# Tuning a strand-pairing minibinder against a Vibrionaceae DNA-binding protein

The target is a DNA-binding protein from Vibrionaceae, possibly just one domain of it, and the starting design is a 94-residue minibinder.

Target: MSDTNLPIERKPLSELIDVKPTQISPDLDEKLTQNNQVLANKSIMEIDHQTKTPTPFFSVDSLASSIGTDRKPFRALMAEAADGEVKKINNEYLIRSDITKQFLQERSEQPRSCGERARIEATRNIVNEASKLQYERVIALLNKDQGDE

Starting design: SIFRLTVRVYDKDGEYKEVEVPFSKPVKATVPFKEAELTVEVKDKDGESFDVIVTQKYKGKVTKVEFKMRRGREVLIMFDEGGTYFHVISIEEA

Structure prediction before any mutation:
Amino acid sequence: MSDTNLPIERKPLSELIDVKPTQISPDLDEKLTQNNQVLANKSIMEIDHQTKTPTPFFSVDSLASSIGTDRKPFRALMAEAADGEVKKINNEYLIRSDITKQFLQERSEQPRSCGERARIEATRNIVNEASKLQYERVIALLNKDQGDE
Amino acid sequence: SIFRLTVRVYDKDGEYKEVEVPFSKPVKATVPFKEAELTVEVKDKDGESFDVIVTQKYKGKVTKVEFKMRRGREVLIMFDEGGTYFHVISIEEA
């Protein structure tokens, strides 16, 4: 607490997020950095007002590269699936993790080739790991906000 | 109507700064904190939806995020790989 002139009305992070604290990987920052080299920039989470669960976003172009499909048609497909809930960072489009996971699940059931199947499964693993790491990052922030270290 | 923009900025060590800014016309708020400078621009569309632009300047790097949000929702923004700075943004009716 280094600035005493801020408005005093405070909303602790625990009121925004209703998740049980979990054990946090001791090398979380390193794992996040390694994961972000594959799926670019997961800078936005949205908190669902009903569940108070943070939902991370993934780069559409990185997903297209990871599954081996053309970027431009893929952007159009993801924009339709997201019903306009696509977000933009430095001209890069991001899509909600749940939409991403649903798409990858549906595609894994009807792959065009063995090669596509392998790329889809690898991408699903990366997305699941990224989601887990981002969740741990939120828990780590929550612990620091509450002083529980 | 009059709205209230709330911005909270965390560093990697869990220290934070929080600012509240009332607005009824498009607003631009700049929140300096340690090595970062966060600029939040908000424009009301229809009292329920808002166009938001967040710009972070950190160690010479500029990152700009554009999104739409509804009144009463919170957006948690994590700039830079490794989570050097965390930001929480909300808009409420004042």

The binder's strand 7 pairs backbone to backbone with target Ser43, Met45 and Ile47, while strand 6 pairs with target Lys88 and Asn90. Binder Met78 and Phe86 reach a target helix around Arg137 to Leu141, and strands 1 and 2 touch the target's N-terminal stretch. All structures here are computer models, and every binding outcome is predicted from them rather than measured.

## L76I and M78F

Both binder residues pair with the target strand. Leu76 also rests on target Met45, and Met78 on Met45, Arg137 and Val138. Predicted affinity rises, making this the best design so far.

The backbone pairing survives, with Ile76 now against target Ile47 and Phe78 against Ser43 and Arg137. Both new residues favor strands, which may help, but neither can be credited alone.

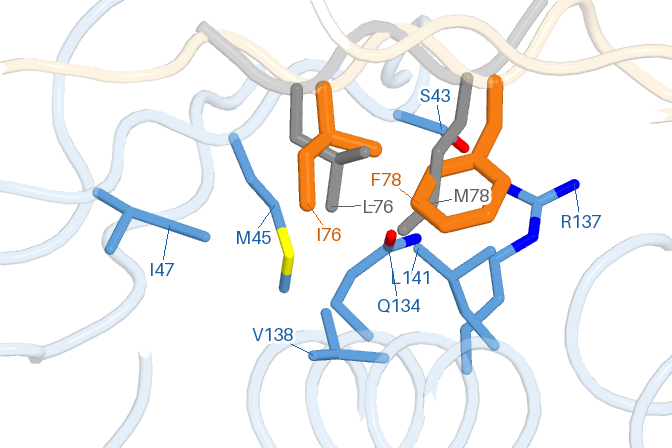
L76I and M78F near target Ser43, Met45, Ile47 and Arg137, with old side chains gray, new ones orange and target residues blue. Dashes in these pictures mark polar contacts in a single prediction; the description keeps to bonds found in a majority of the models.

## E74G

Binder Glu74 forms a salt bridge with target Arg10, touches Leu16, hydrogen-bonds to His49 and pairs with Ile47. Predicted affinity holds steady, so the substitution is not kept.

Gly74 still pairs with Ile47 and reaches His49 through its backbone, suggesting that the glutamate side chain adds little.

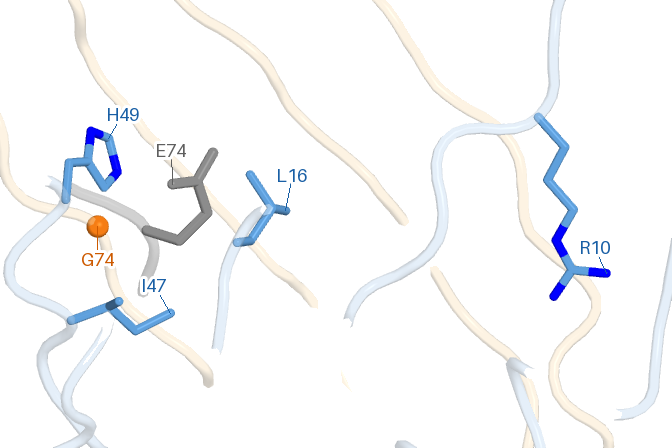
E74G with target Arg10, Leu16, Ile47 and His49.

## V75K

Binder Val75 only grazes target Ile44, Met45 and Glu46. The variant is far less likely to bind, by the model, and is dropped.

No reliable pose emerges. A long, charged side chain may fit poorly in the middle of the paired strand, even with an acidic target residue nearby.

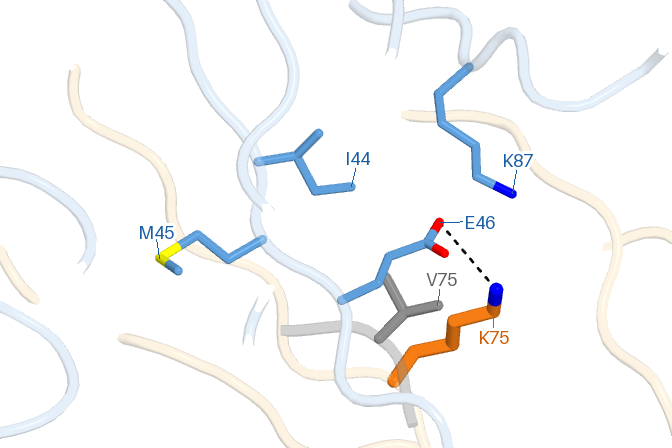
V75K with target Ile44, Met45, Glu46 and Lys87.

## E20Q

Binder Glu20 leans on target Ile8. The variant performs much like the best design so far in silico and is set aside.

Gln20 makes the same contact, which apparently needs no charge.

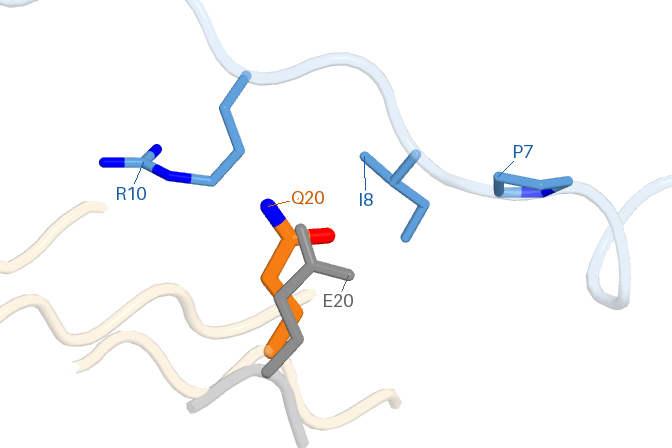
E20Q with target Pro7, Ile8 and Arg10.

## E66P

Binder Glu66 pairs through its backbone with target Lys88. Predicted affinity falls sharply, and the substitution is discarded.

The model cannot place this binder with confidence. Proline has no amide hydrogen to donate and distorts strands, so it probably disrupts the pairing.

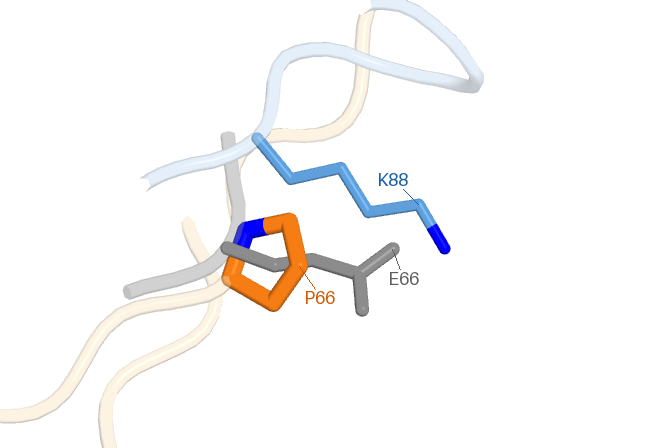
E66P beside target Lys88.

## E18R

Binder Glu18, on strand 2, lies against target Arg10. Reversing its charge is expected to enhance affinity, and this variant becomes the best design so far.

Arg18 itself finds no consistent partner. The pose shifts, bringing binder Ile76 onto target Met45 and Phe78 onto Gln134, while contacts with target Ile8 and Leu16 disappear. The benefit may come from this reseating.

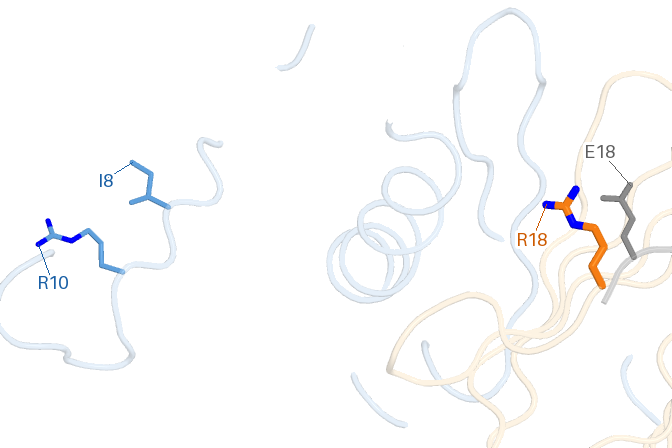
E18R with target Ile8 and Arg10.

## E66F and F78I

Binder Glu66 pairs with and rests on target Lys88. Phe78 pairs with Ser43 and also touches Met45, Gln134 and Val138. Together the substitutions leave predicted affinity about level, and neither is kept.

Phe66 preserves the Lys88 contacts, and Ile78 keeps its pairing while touching target Asn41 and Gln134. The intact backbone bonds may explain the tolerance.

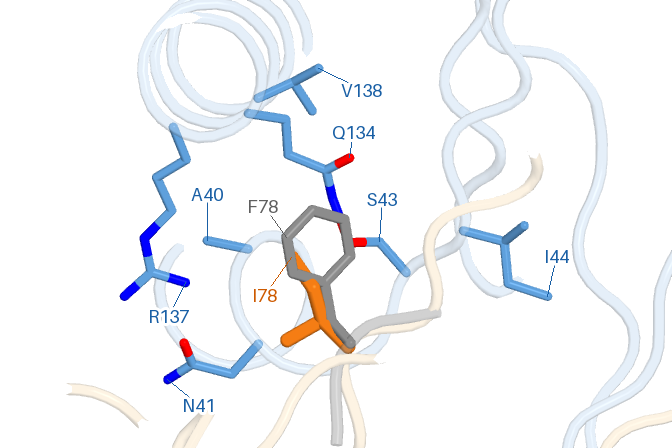
F78I with target Asn41, Ser43, Gln134 and Val138.

## E66Q

This time binder Glu66, the partner of target Lys88, changes alone. By the model, binding is about as likely as before, so glutamate stays.

Gln66 makes the same contacts, suggesting that a negative charge is unnecessary despite the neighboring lysine.

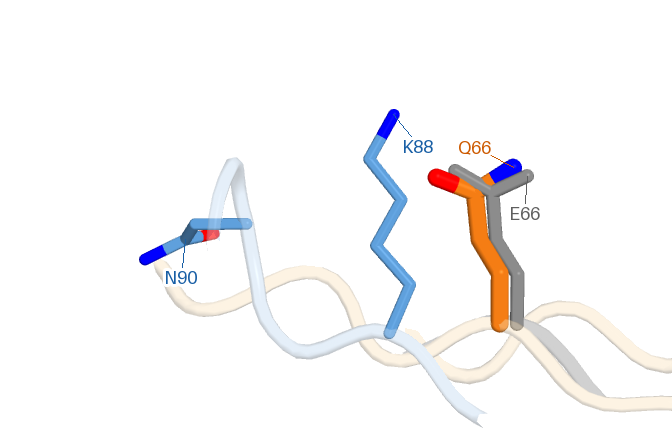
E66Q with target Lys88 and Asn90.

## F78N

Binder Phe78 spans target Ser43 and Met45 on the strand and Gln134 and Val138 on the helix. Predicted affinity shows no clear change, and phenylalanine is retained.

Asn78 merely brushes target Ala40, Asn41, Ser43 and Arg137. The ring's packing therefore seems dispensable in this design, extensive as it looks.

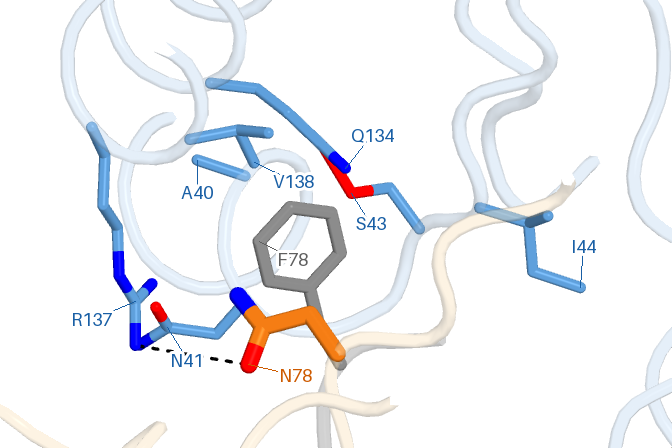
F78N with target Ala40, Asn41, Ser43 and Arg137.

## K12Y

Binder Lys12 sits in a loop, just within reach of target Leu141. The substitution is predicted to be neutral and is not adopted.

Tyr12 hardly engages Leu141 either, so the position is probably too peripheral for a ring to help.

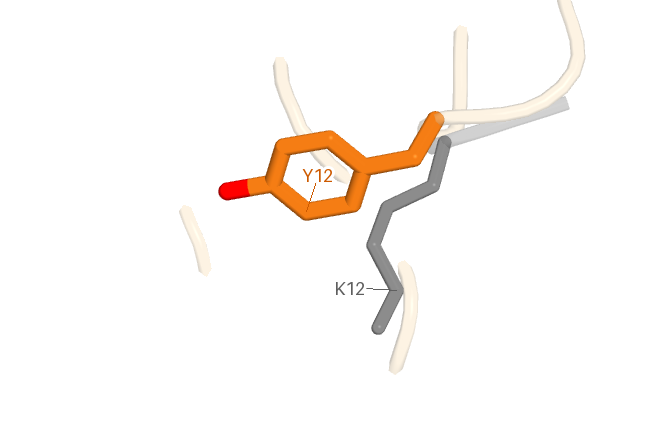
K12Y, with no target residue close enough to be drawn.

## E74H

Binder Glu74 now pairs with target Ile47 and both touches and hydrogen-bonds to His49. Histidine here is predicted to stabilize the complex, giving a new best design so far.

His74 keeps the pairing and packs against target His49 and Leu142. The pose shifts, and binder Arg8 and Arg18 both form salt bridges with target Asp145. Since glycine here made no difference earlier, the gain likely reflects what the ring adds, along with the new seating, more than the loss of an acid.

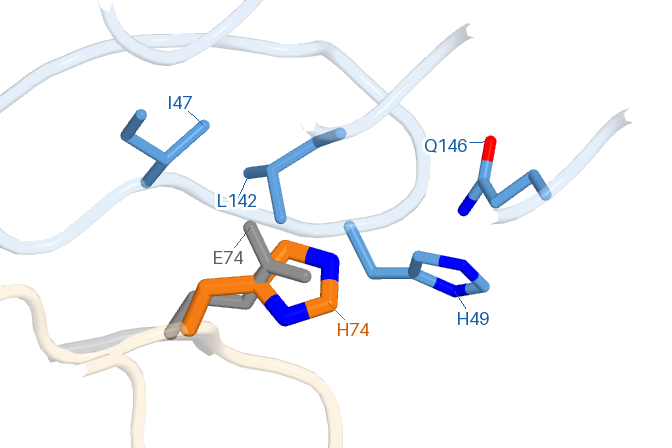
E74H with target Ile47, His49, Leu142 and Gln146, with the old binder laid onto the new pose.

## R18D

Binder Arg18 now forms salt bridges with target Asp145 and Glu149. Aspartate is expected to reduce affinity greatly, so arginine stays.

Asp18 has no lasting contact, and the pose shifts, pulling binder Arg8 off target Asp145 and His74 off Leu142. This acidic patch probably repels aspartate, which fits the earlier gain from replacing glutamate here.

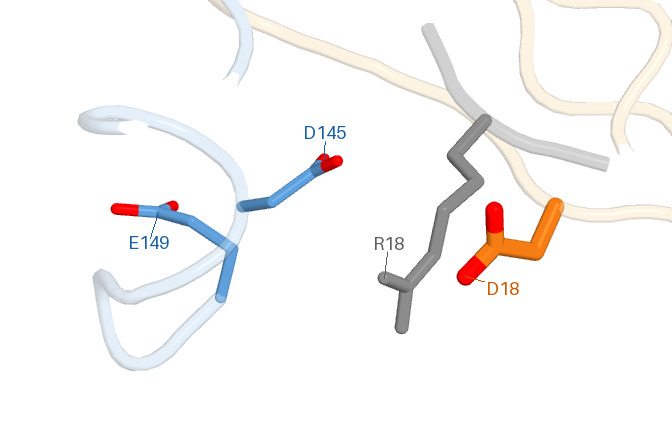
R18D with target Asp145 and Glu149.

## E66L

Binder Glu66 still pairs with target Lys88. The leucine variant underperforms badly in silico and is rejected.

Leu66 keeps the backbone bond, yet the pose shifts and binder Arg8 and Arg18 lose their bridges to target Asp145. The local contacts do not explain why. Glutamine was tolerated, as was phenylalanine alongside F78I, though both came before E74H, so hydrophobicity alone is a poor explanation.

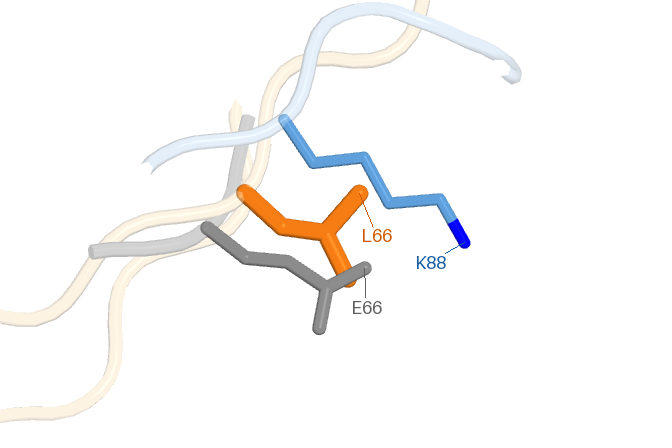
E66L beside target Lys88.

## V65A

Binder Val65 sits against target Ile89. Predicted affinity is essentially unchanged, and valine is kept.

Ala65 only skims target Ile44, Lys88 and Ile89, while binder Asp80 gains a salt bridge with target Lys42. Either the valine's packing matters little or the new bridge offsets its loss.

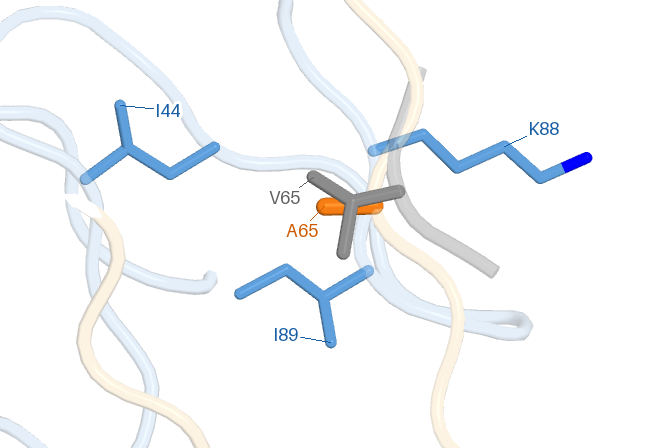
V65A with target Ile44, Lys88 and Ile89.

## M69T and D80G

Binder Met69 lightly touches target Glu46, and Asp80, in a loop, rests on Asn41 and shares a backbone hydrogen bond with it. The variant roughly matches the best design so far in silico and is not carried forward.

Thr69 hydrogen-bonds to Glu46, but Gly80 nearly lets go of Asn41, and binder Phe79 leaves target Lys42 and Ile89. These effects may cancel, or all may be minor.

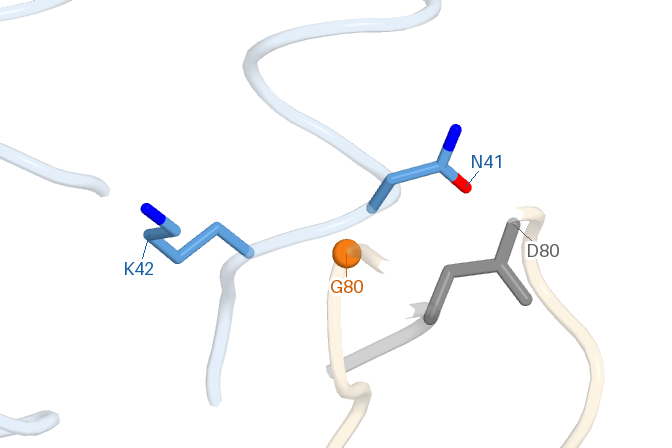
D80G with target Asn41 and Lys42.

## T63D and H87R

Binder Thr63 makes only glancing contact with target Ile89 and Asn90, and His87 has no regular target partner. The pair is predicted to destabilize the complex, and both are dropped.

Asp63 gains a salt bridge with target Lys42 and a hydrogen bond to Asn90, while Arg87 finds no partner. However, the pose shifts and the bridges from binder Arg8 and Arg18 to target Asp145 vanish, probably outweighing the gains.

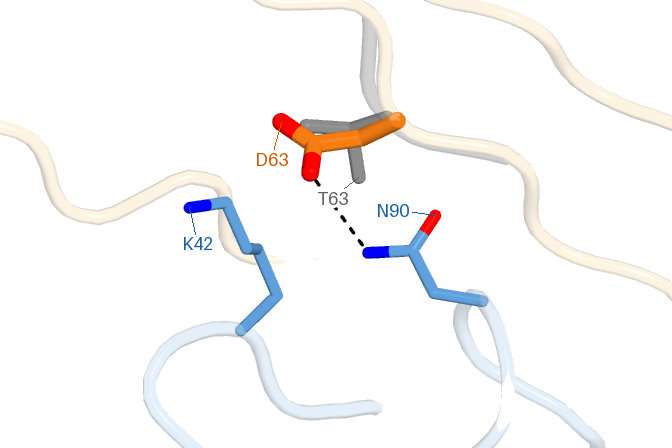
T63D with target Lys42 and Asn90, with the old binder laid onto the new pose.

## T63D

Here binder Thr63, at the fringe of target Ile89 and Asn90, is replaced on its own. Predicted affinity falls steeply, so threonine remains.

Asp63 again hydrogen-bonds to Asn90, and again the pose shifts, parting binder Arg18 from target Asp145 and Glu149. The aspartate is thus enough to cause a predicted loss, perhaps because it suits a strand less well than threonine. Why the loss is milder with H87R is unclear.

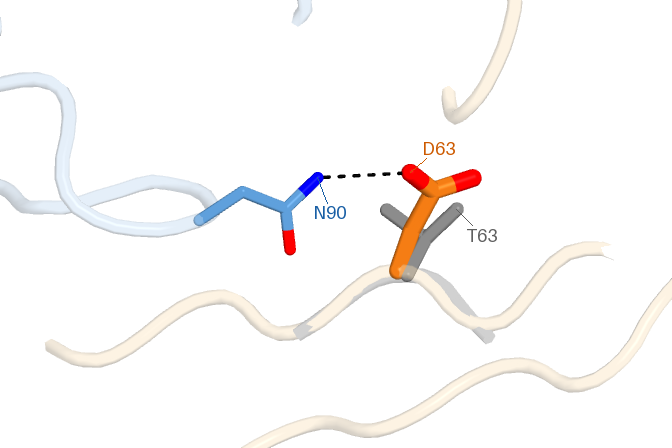
T63D beside target Asn90, with the old binder laid onto the new pose.

## The overall best design

The best design carries E18R, E74H, L76I and M78F. It far outperforms the start in silico, and its interface is modeled with confidence.

Final design: SIFRLTVRVYDKDGEYKRVEVPFSKPVKATVPFKEAELTVEVKDKDGESFDVIVTQKYKGKVTKVEFKMRRGRHVIIFFDEGGTYFHVISIEEA

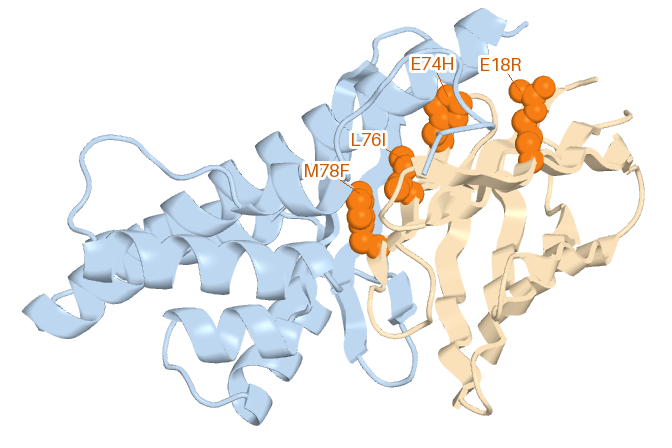
The whole final complex, with the target pale blue, the binder pale orange and side chains that differ from the start as orange spheres.

## What this target wants from a binder

The predictions favor two paired strands as the foundation. Binder positions 74, 76 and 78 bond to the backbone of target Ile47, Met45 and Ser43, while 64 and 66 bond to Asn90 and Lys88. The favored side chains are valine at 75, isoleucine at 76 against target Met45, Ile47 and Val138, and histidine at 74 against His49 and Leu142. Position 78 is more forgiving, accepting asparagine as well as phenylalanine, and 65 tolerates alanine.

On the target's C-terminal helix, the models favor positive charge facing acid and nonpolar groups facing nonpolar ones. Binder Arg8 and Arg18 meet target Asp145, with Arg18 also reaching Glu149. Binder Tyr10, Phe86 and Val88 cover target Val138, Leu141 and Leu142, although those three binder positions are untested.

The predictions argue against an acid at 18, aspartate at 63, lysine at 75, and proline or leucine at 66. They also favor judging the whole pose, because a new local bond can come with the loss of the distant salt bridges to target Asp145.